Designing a minibinder against a PemK/MazF family toxin

The surface covered by the binder combined strands, which offered both hydrophobic and positively charged side chains, with neighbouring loops and their exposed backbone. It belonged to a type II toxin-antitoxin system PemK/MazF family toxin from Candidatus Desantisbacteria, possibly one domain of the full protein.

Target: MQYMITFRQGEVIFVPFPFSDQTTAKQRPAVIVSSNEYNSSRADVIIAAITSVVRVIWIGDYRLRDWKEAGLVKPSVAKATLATIDKDMIKRKLGILTQTDLDGLSKSLIKVIEFKRV

Starting binder, a helical design of 83 residues: MSEDQKWLRRVLPYLERMAERHEGESRARIRAAIEKARAALASGEDPDEDLDDMIYGALVSIDYETYPRFLDEDEEAAARRAR

Nothing here was measured; all structures and outcomes were computed. Binder helix 3 lay across the target's Phe14, Arg28 and Val73, with helices 1 and 4 adding contacts. Each step made replacements in the binder and was compared with the baseline, the best design up to then.

Step 1. Tyr56 to Ser in helix 3, with Tyr64 to Trp in helix 4, scored below the baseline. Tyr56 had packed against target Phe14, Pro29, Leu72 and Val73 and hydrogen-bonded to the Val73 backbone; Tyr64 had met target Arg92 and Lys93. The variant could not be placed reliably. Serine may have left a cavity, though Trp64 could also have contributed.

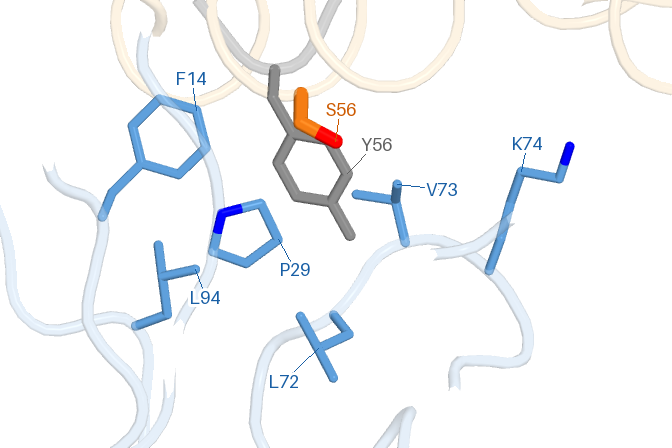
Tyr56 to Ser near target Phe14, Pro29, Leu72 and Val73, with the old side chain gray, the new one orange and target residues blue. Only one of the repeated predictions is pictured each time, with dashes for its possible hydrogen bonds; the description keeps to bonds found in a majority of the models.

Step 2. Gly57 to Val, in helix 3, left predicted binding about the same. Glycine had grazed target Phe14, and valine added only a light touch on Gln27, while binder Tyr56 lost its packing on target Leu72. The baseline stayed.

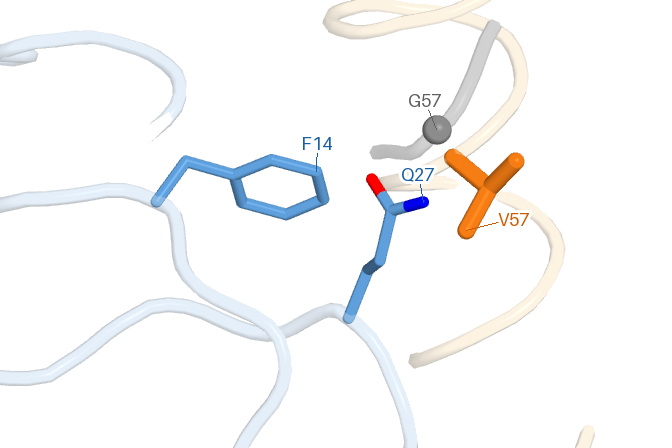
Gly57 to Val beside target Phe14 and Gln27.

Step 3. Asp4 to Gln, in helix 1, scored level with the baseline and was not kept. A salt bridge to target Lys74 gave way to hydrogen bonds with that lysine and the target's Ser52 backbone. Neutral polar contacts apparently could substitute for the charge pair.

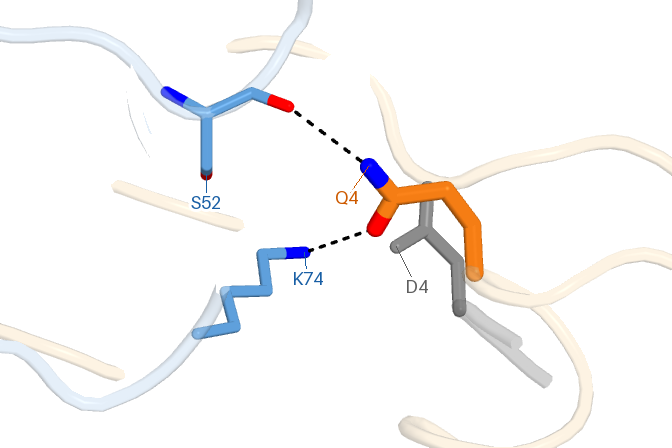
Asp4 to Gln with target Ser52 and Lys74.

Step 4. Glu49 to His in helix 3, with Tyr64 to Asp, had no clear predicted effect and was dropped. Histidine gave up a salt bridge to target Arg28 and a hydrogen bond to Thr51, but hydrogen-bonded to and packed on Arg28. Asp64 traded a bond to the target's Lys93 backbone for a salt bridge with Arg92. Gains and losses may have cancelled.

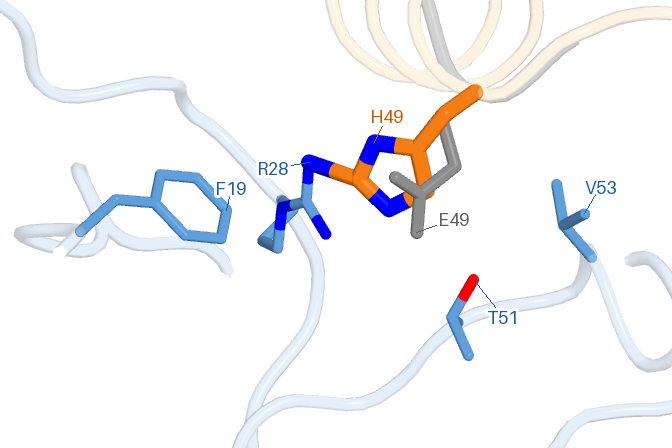
Glu49 to His among target Arg28, Thr51 and Val53.

Step 5. Tyr56 to Ile neither outperformed nor underperformed in silico, so tyrosine stayed. Isoleucine still packed on target Phe14 and Val73, without the backbone hydrogen bond, and binder Asp52 gained packing on target Ser52 and Lys74. A sizeable hydrophobic side chain seemed sufficient in this setting.

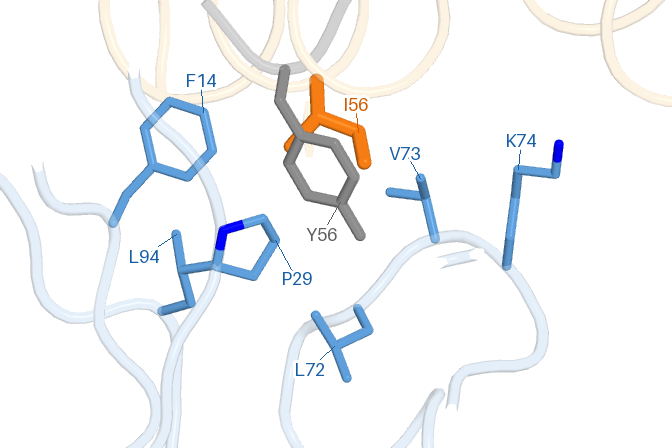
Tyr56 to Ile near target Phe14, Pro29 and Val73.

Step 6. Asp48 to Tyr in a loop, Val60 to Glu in helix 3 and Ala82 to His in helix 4 were together predicted to weaken binding. No dependable placement emerged. Val60 had nestled against target Phe14, Arg92 and Leu94, whereas the other two had little or no contact. Burying a charge there was a plausible but untested cause.

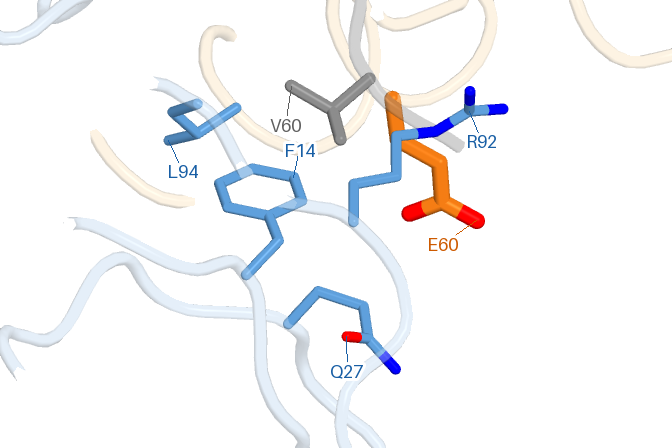
Val60 to Glu near target Phe14, Arg92 and Leu94.

Step 7. With Arg10 to Trp in helix 1, Gly57 to Val and Asp74 to Thr in helix 4, the modelled interaction got much stronger, and all three entered the baseline. Positions 10 and 74 had no steady target contact before or after, and Val57, neutral alone in step 2, again only brushed target Phe14 and Gln27. The contacts did not explain the gain.

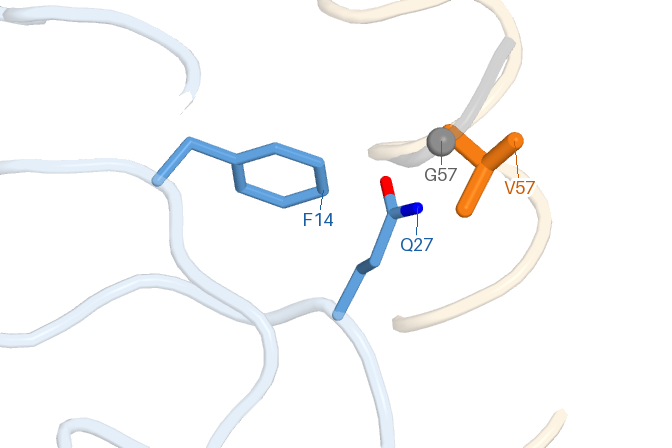
Gly57 to Val with target Phe14 and Gln27.

Step 8. Trp7 to Phe in helix 1, with Tyr67 to Trp in helix 4, underperformed in silico. Both rings still packed on target Val73, but hydrogen bonds to the target backbone vanished, at Val73 for position 7 and Gly71 for position 67. Phenylalanine has no side-chain donor and tryptophan holds its donor differently from tyrosine, so either loss could have mattered.

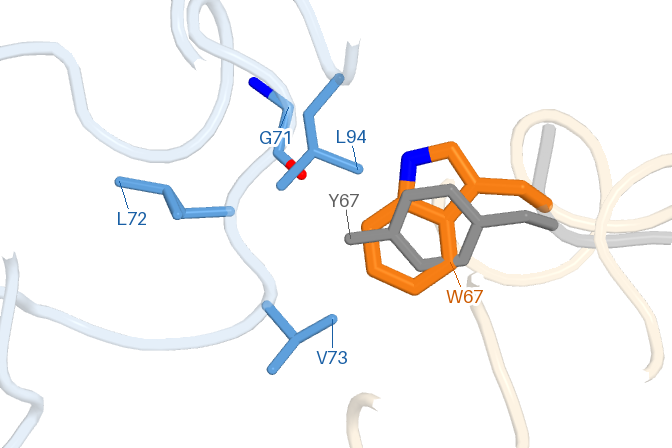
Tyr67 to Trp beside target Gly71, Val73 and Leu94.

Step 9. Asp4 to Ser with Glu49 to Pro scored far below the baseline. Neither new residue held a steady contact, so salt bridges to target Lys74 and Arg28 disappeared, along with contacts to Thr51 and Val53. Unlike the replacements in steps 3 and 4, these offered nothing in exchange, and proline may also have disturbed helix 3.

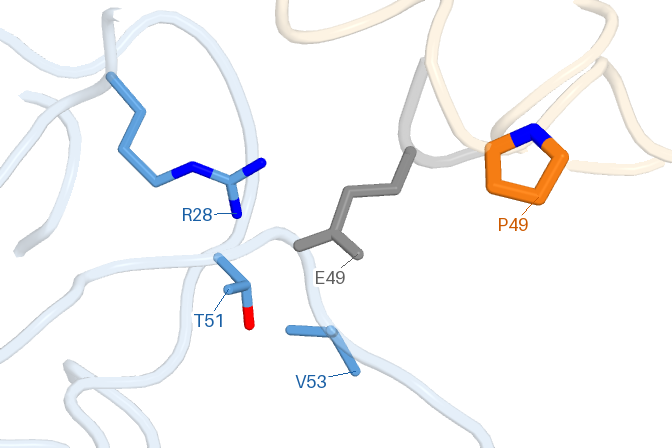
Glu49 to Pro near target Arg28, Thr51 and Val53.

Step 10. For Asp53 to Tyr with Tyr56 to Val, both in helix 3, the predicted effect was strongly negative. The model found no trustworthy arrangement of the complex. Asp53 had paired with target Arg28, which tyrosine could not do by charge, and valine may have been too short to fill the space by target Phe14 and Val73.

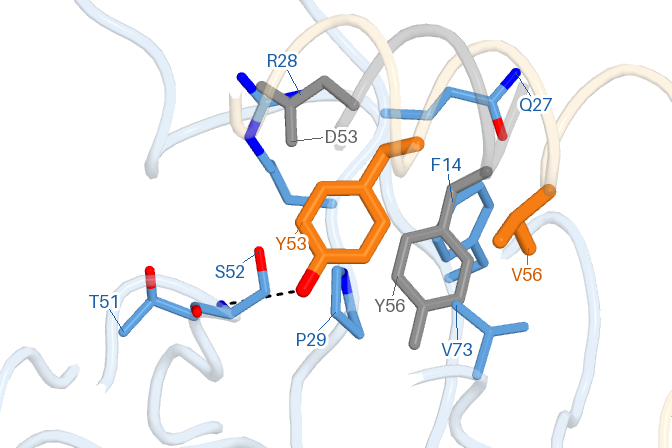
Asp53 to Tyr and Tyr56 to Val near target Phe14, Arg28, Pro29 and Val73.

Step 11. Leu59 to Met, in helix 3, was predicted to weaken binding greatly. Methionine packed on target Val73, which leucine had only skimmed, but two hydrogen bonds went: binder Glu49 to target Thr51, and the binder's Val60 backbone to target Arg92. The longer side chain may have shifted the helix.

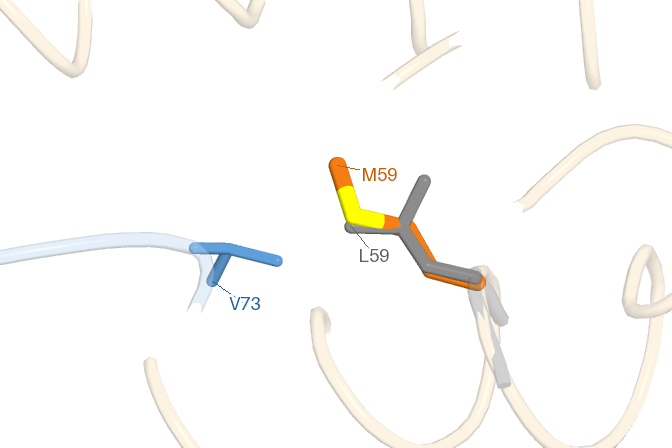
Leu59 to Met beside target Val73.

Step 12. Ser61 to Leu, in helix 3, scored above the baseline and was adopted. Serine had hydrogen-bonded to target Gln27. Leucine packed on target Phe14, Gln27, Lys91 and Arg92 and made a backbone hydrogen bond to Arg92, while binder Val57 settled against Gln27. The aromatic ring and the carbon stems of these polar residues probably suited a hydrophobic partner.

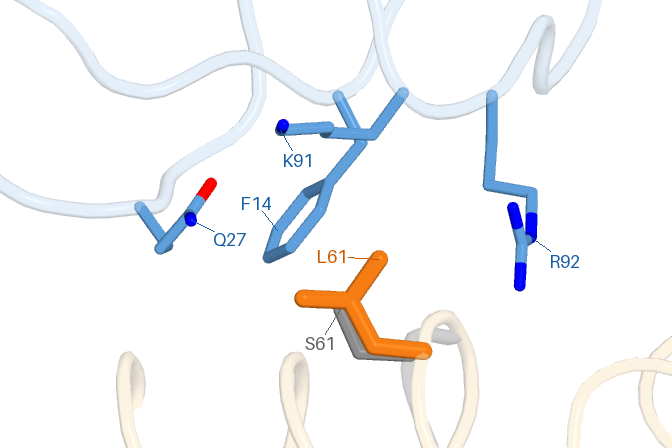
Ser61 to Leu among target Phe14, Gln27, Lys91 and Arg92.

Step 13. Pro68 to Gln with Asp72 to Ala, both in helix 4, outperformed the baseline in silico and replaced it. Neither position had a steady target contact just before or after. Binder Tyr67 regained packing on target Leu94, while Leu61 lost its contacts with target Arg92 and Tyr64 its bond to target Lys93. Both new residues favor helices, so an indirect effect was plausible.

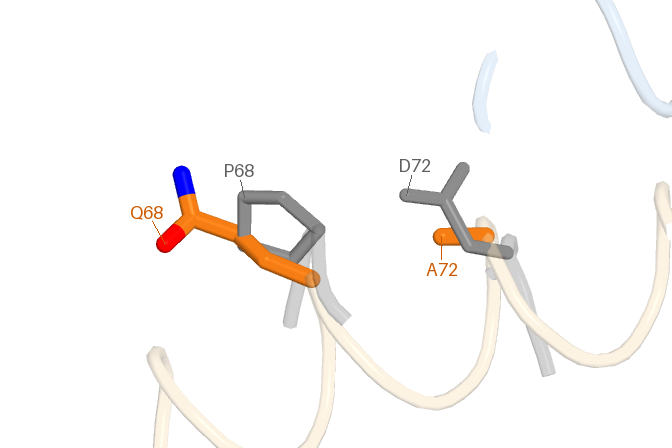
Pro68 to Gln and Asp72 to Ala, with no target residue near enough to draw.

Step 14. After Trp7 to Gln, the modelled interaction got far weaker. Glutamine still packed on target Lys74 but lost both the packing and the backbone hydrogen bond at Val73, and binder Leu71 also left Val73. With step 8, this suggested that tryptophan's combination of a broad ring and a donor suited the loop.

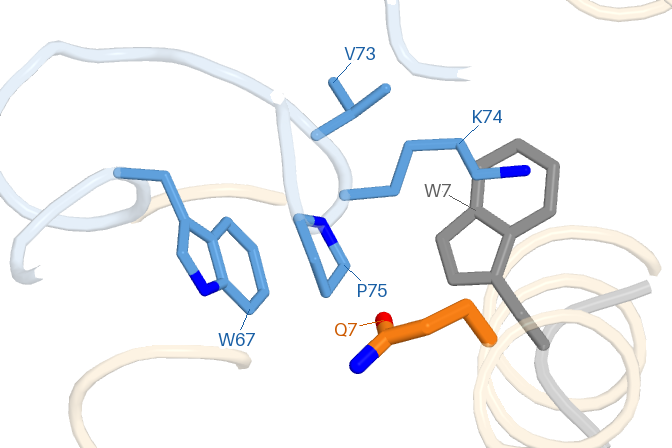
Trp7 to Gln near target Trp67, Val73, Lys74 and Pro75.

Step 15. Tyr56 to Phe with Tyr67 to Phe underperformed by a wide margin in silico. Removing the hydroxyls cost hydrogen bonds to the target backbone at Val73 and Gly71. Packing by Phe67 on target Leu94 and by binder Leu71 on target Gly71 was also missing. Since Ile56 had been tolerated without its bond, position 67 was the likelier cause, though it was never changed alone.

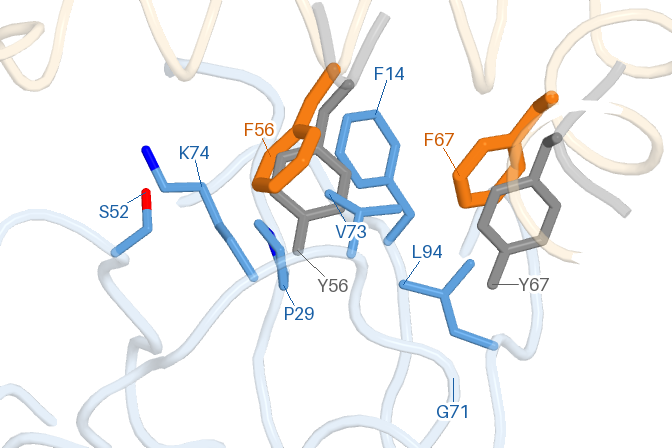
Tyr56 to Phe and Tyr67 to Phe near target Phe14, Gly71, Val73 and Leu94.

Step 16. Lys36 to Gln in helix 2, with Asp52 to Val in helix 3, was predicted to strengthen binding, and both were kept. Position 36 had no steady target contact in either form. Val52 gave up a salt bridge to target Lys74 and only lightly touched Ser52, Val53 and Lys74, while binder Glu49 gained packing on target Arg28. That bridge appeared dispensable, but the source of the gain was unclear.

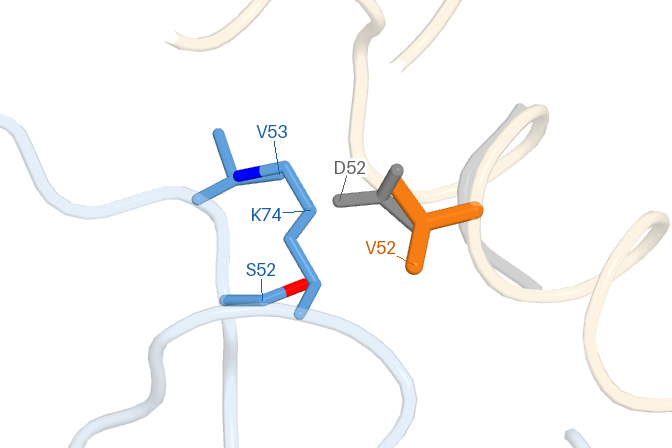
Asp52 to Val beside target Ser52, Val53 and Lys74.

Step 17. For Glu49 to Leu with Val60 to Ile, the predicted effect was negative. Ile60 preserved valine's contacts, and Leu49 still packed on target Arg28 and Val53 but lost the salt bridge to Arg28 and the hydrogen bond to Thr51. Those polar losses were the likelier explanation, although isoleucine's extra bulk could not be excluded.

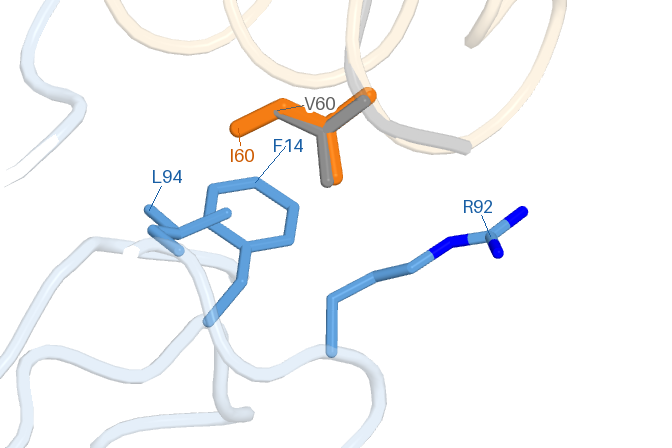
Val60 to Ile among target Phe14, Arg92 and Leu94.

The best design came from step 16 and carried the replacements of steps 7, 12, 13 and 16. It scored far above the start, with a confidently predicted interface.

Final binder: MSEDQKWLRWVLPYLERMAERHEGESRARIRAAIEQARAALASGEDPDEDLVDMIYVALVLIDYETYQRFLAETEEAAARRAR

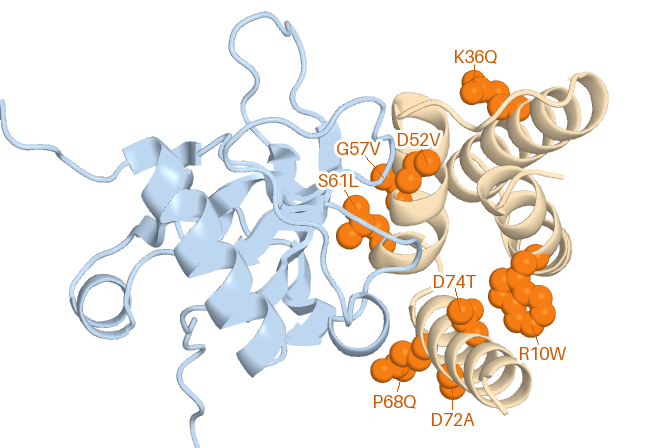
The final complex, with the target pale blue, the binder pale orange and side chains that differ from the start as orange spheres.

For this target, the predictions favored hydrophobic cover over Phe14 and its neighbours, supplied by binder Tyr56, Val57, Val60 and Leu61. At the target's Gly71 to Lys74 loop, they favored rings that both packed and hydrogen-bonded to the backbone, especially binder Trp7 and probably Tyr67. Around the edge, they favored acidic or hydrogen-bonding partners for the target's positive charges: binder Glu49 and Asp53 for Arg28, and Asp4 for Lys74. Binder Asp50 also paired with target Lys26 but was never varied.

The predictions argued against glutamine at binder position 7 and methionine at 59. Less certainly, because the replacements came in groups, they argued against small residues at 56, a charge at 60, and removing the polar contacts at 49, 53 or 67.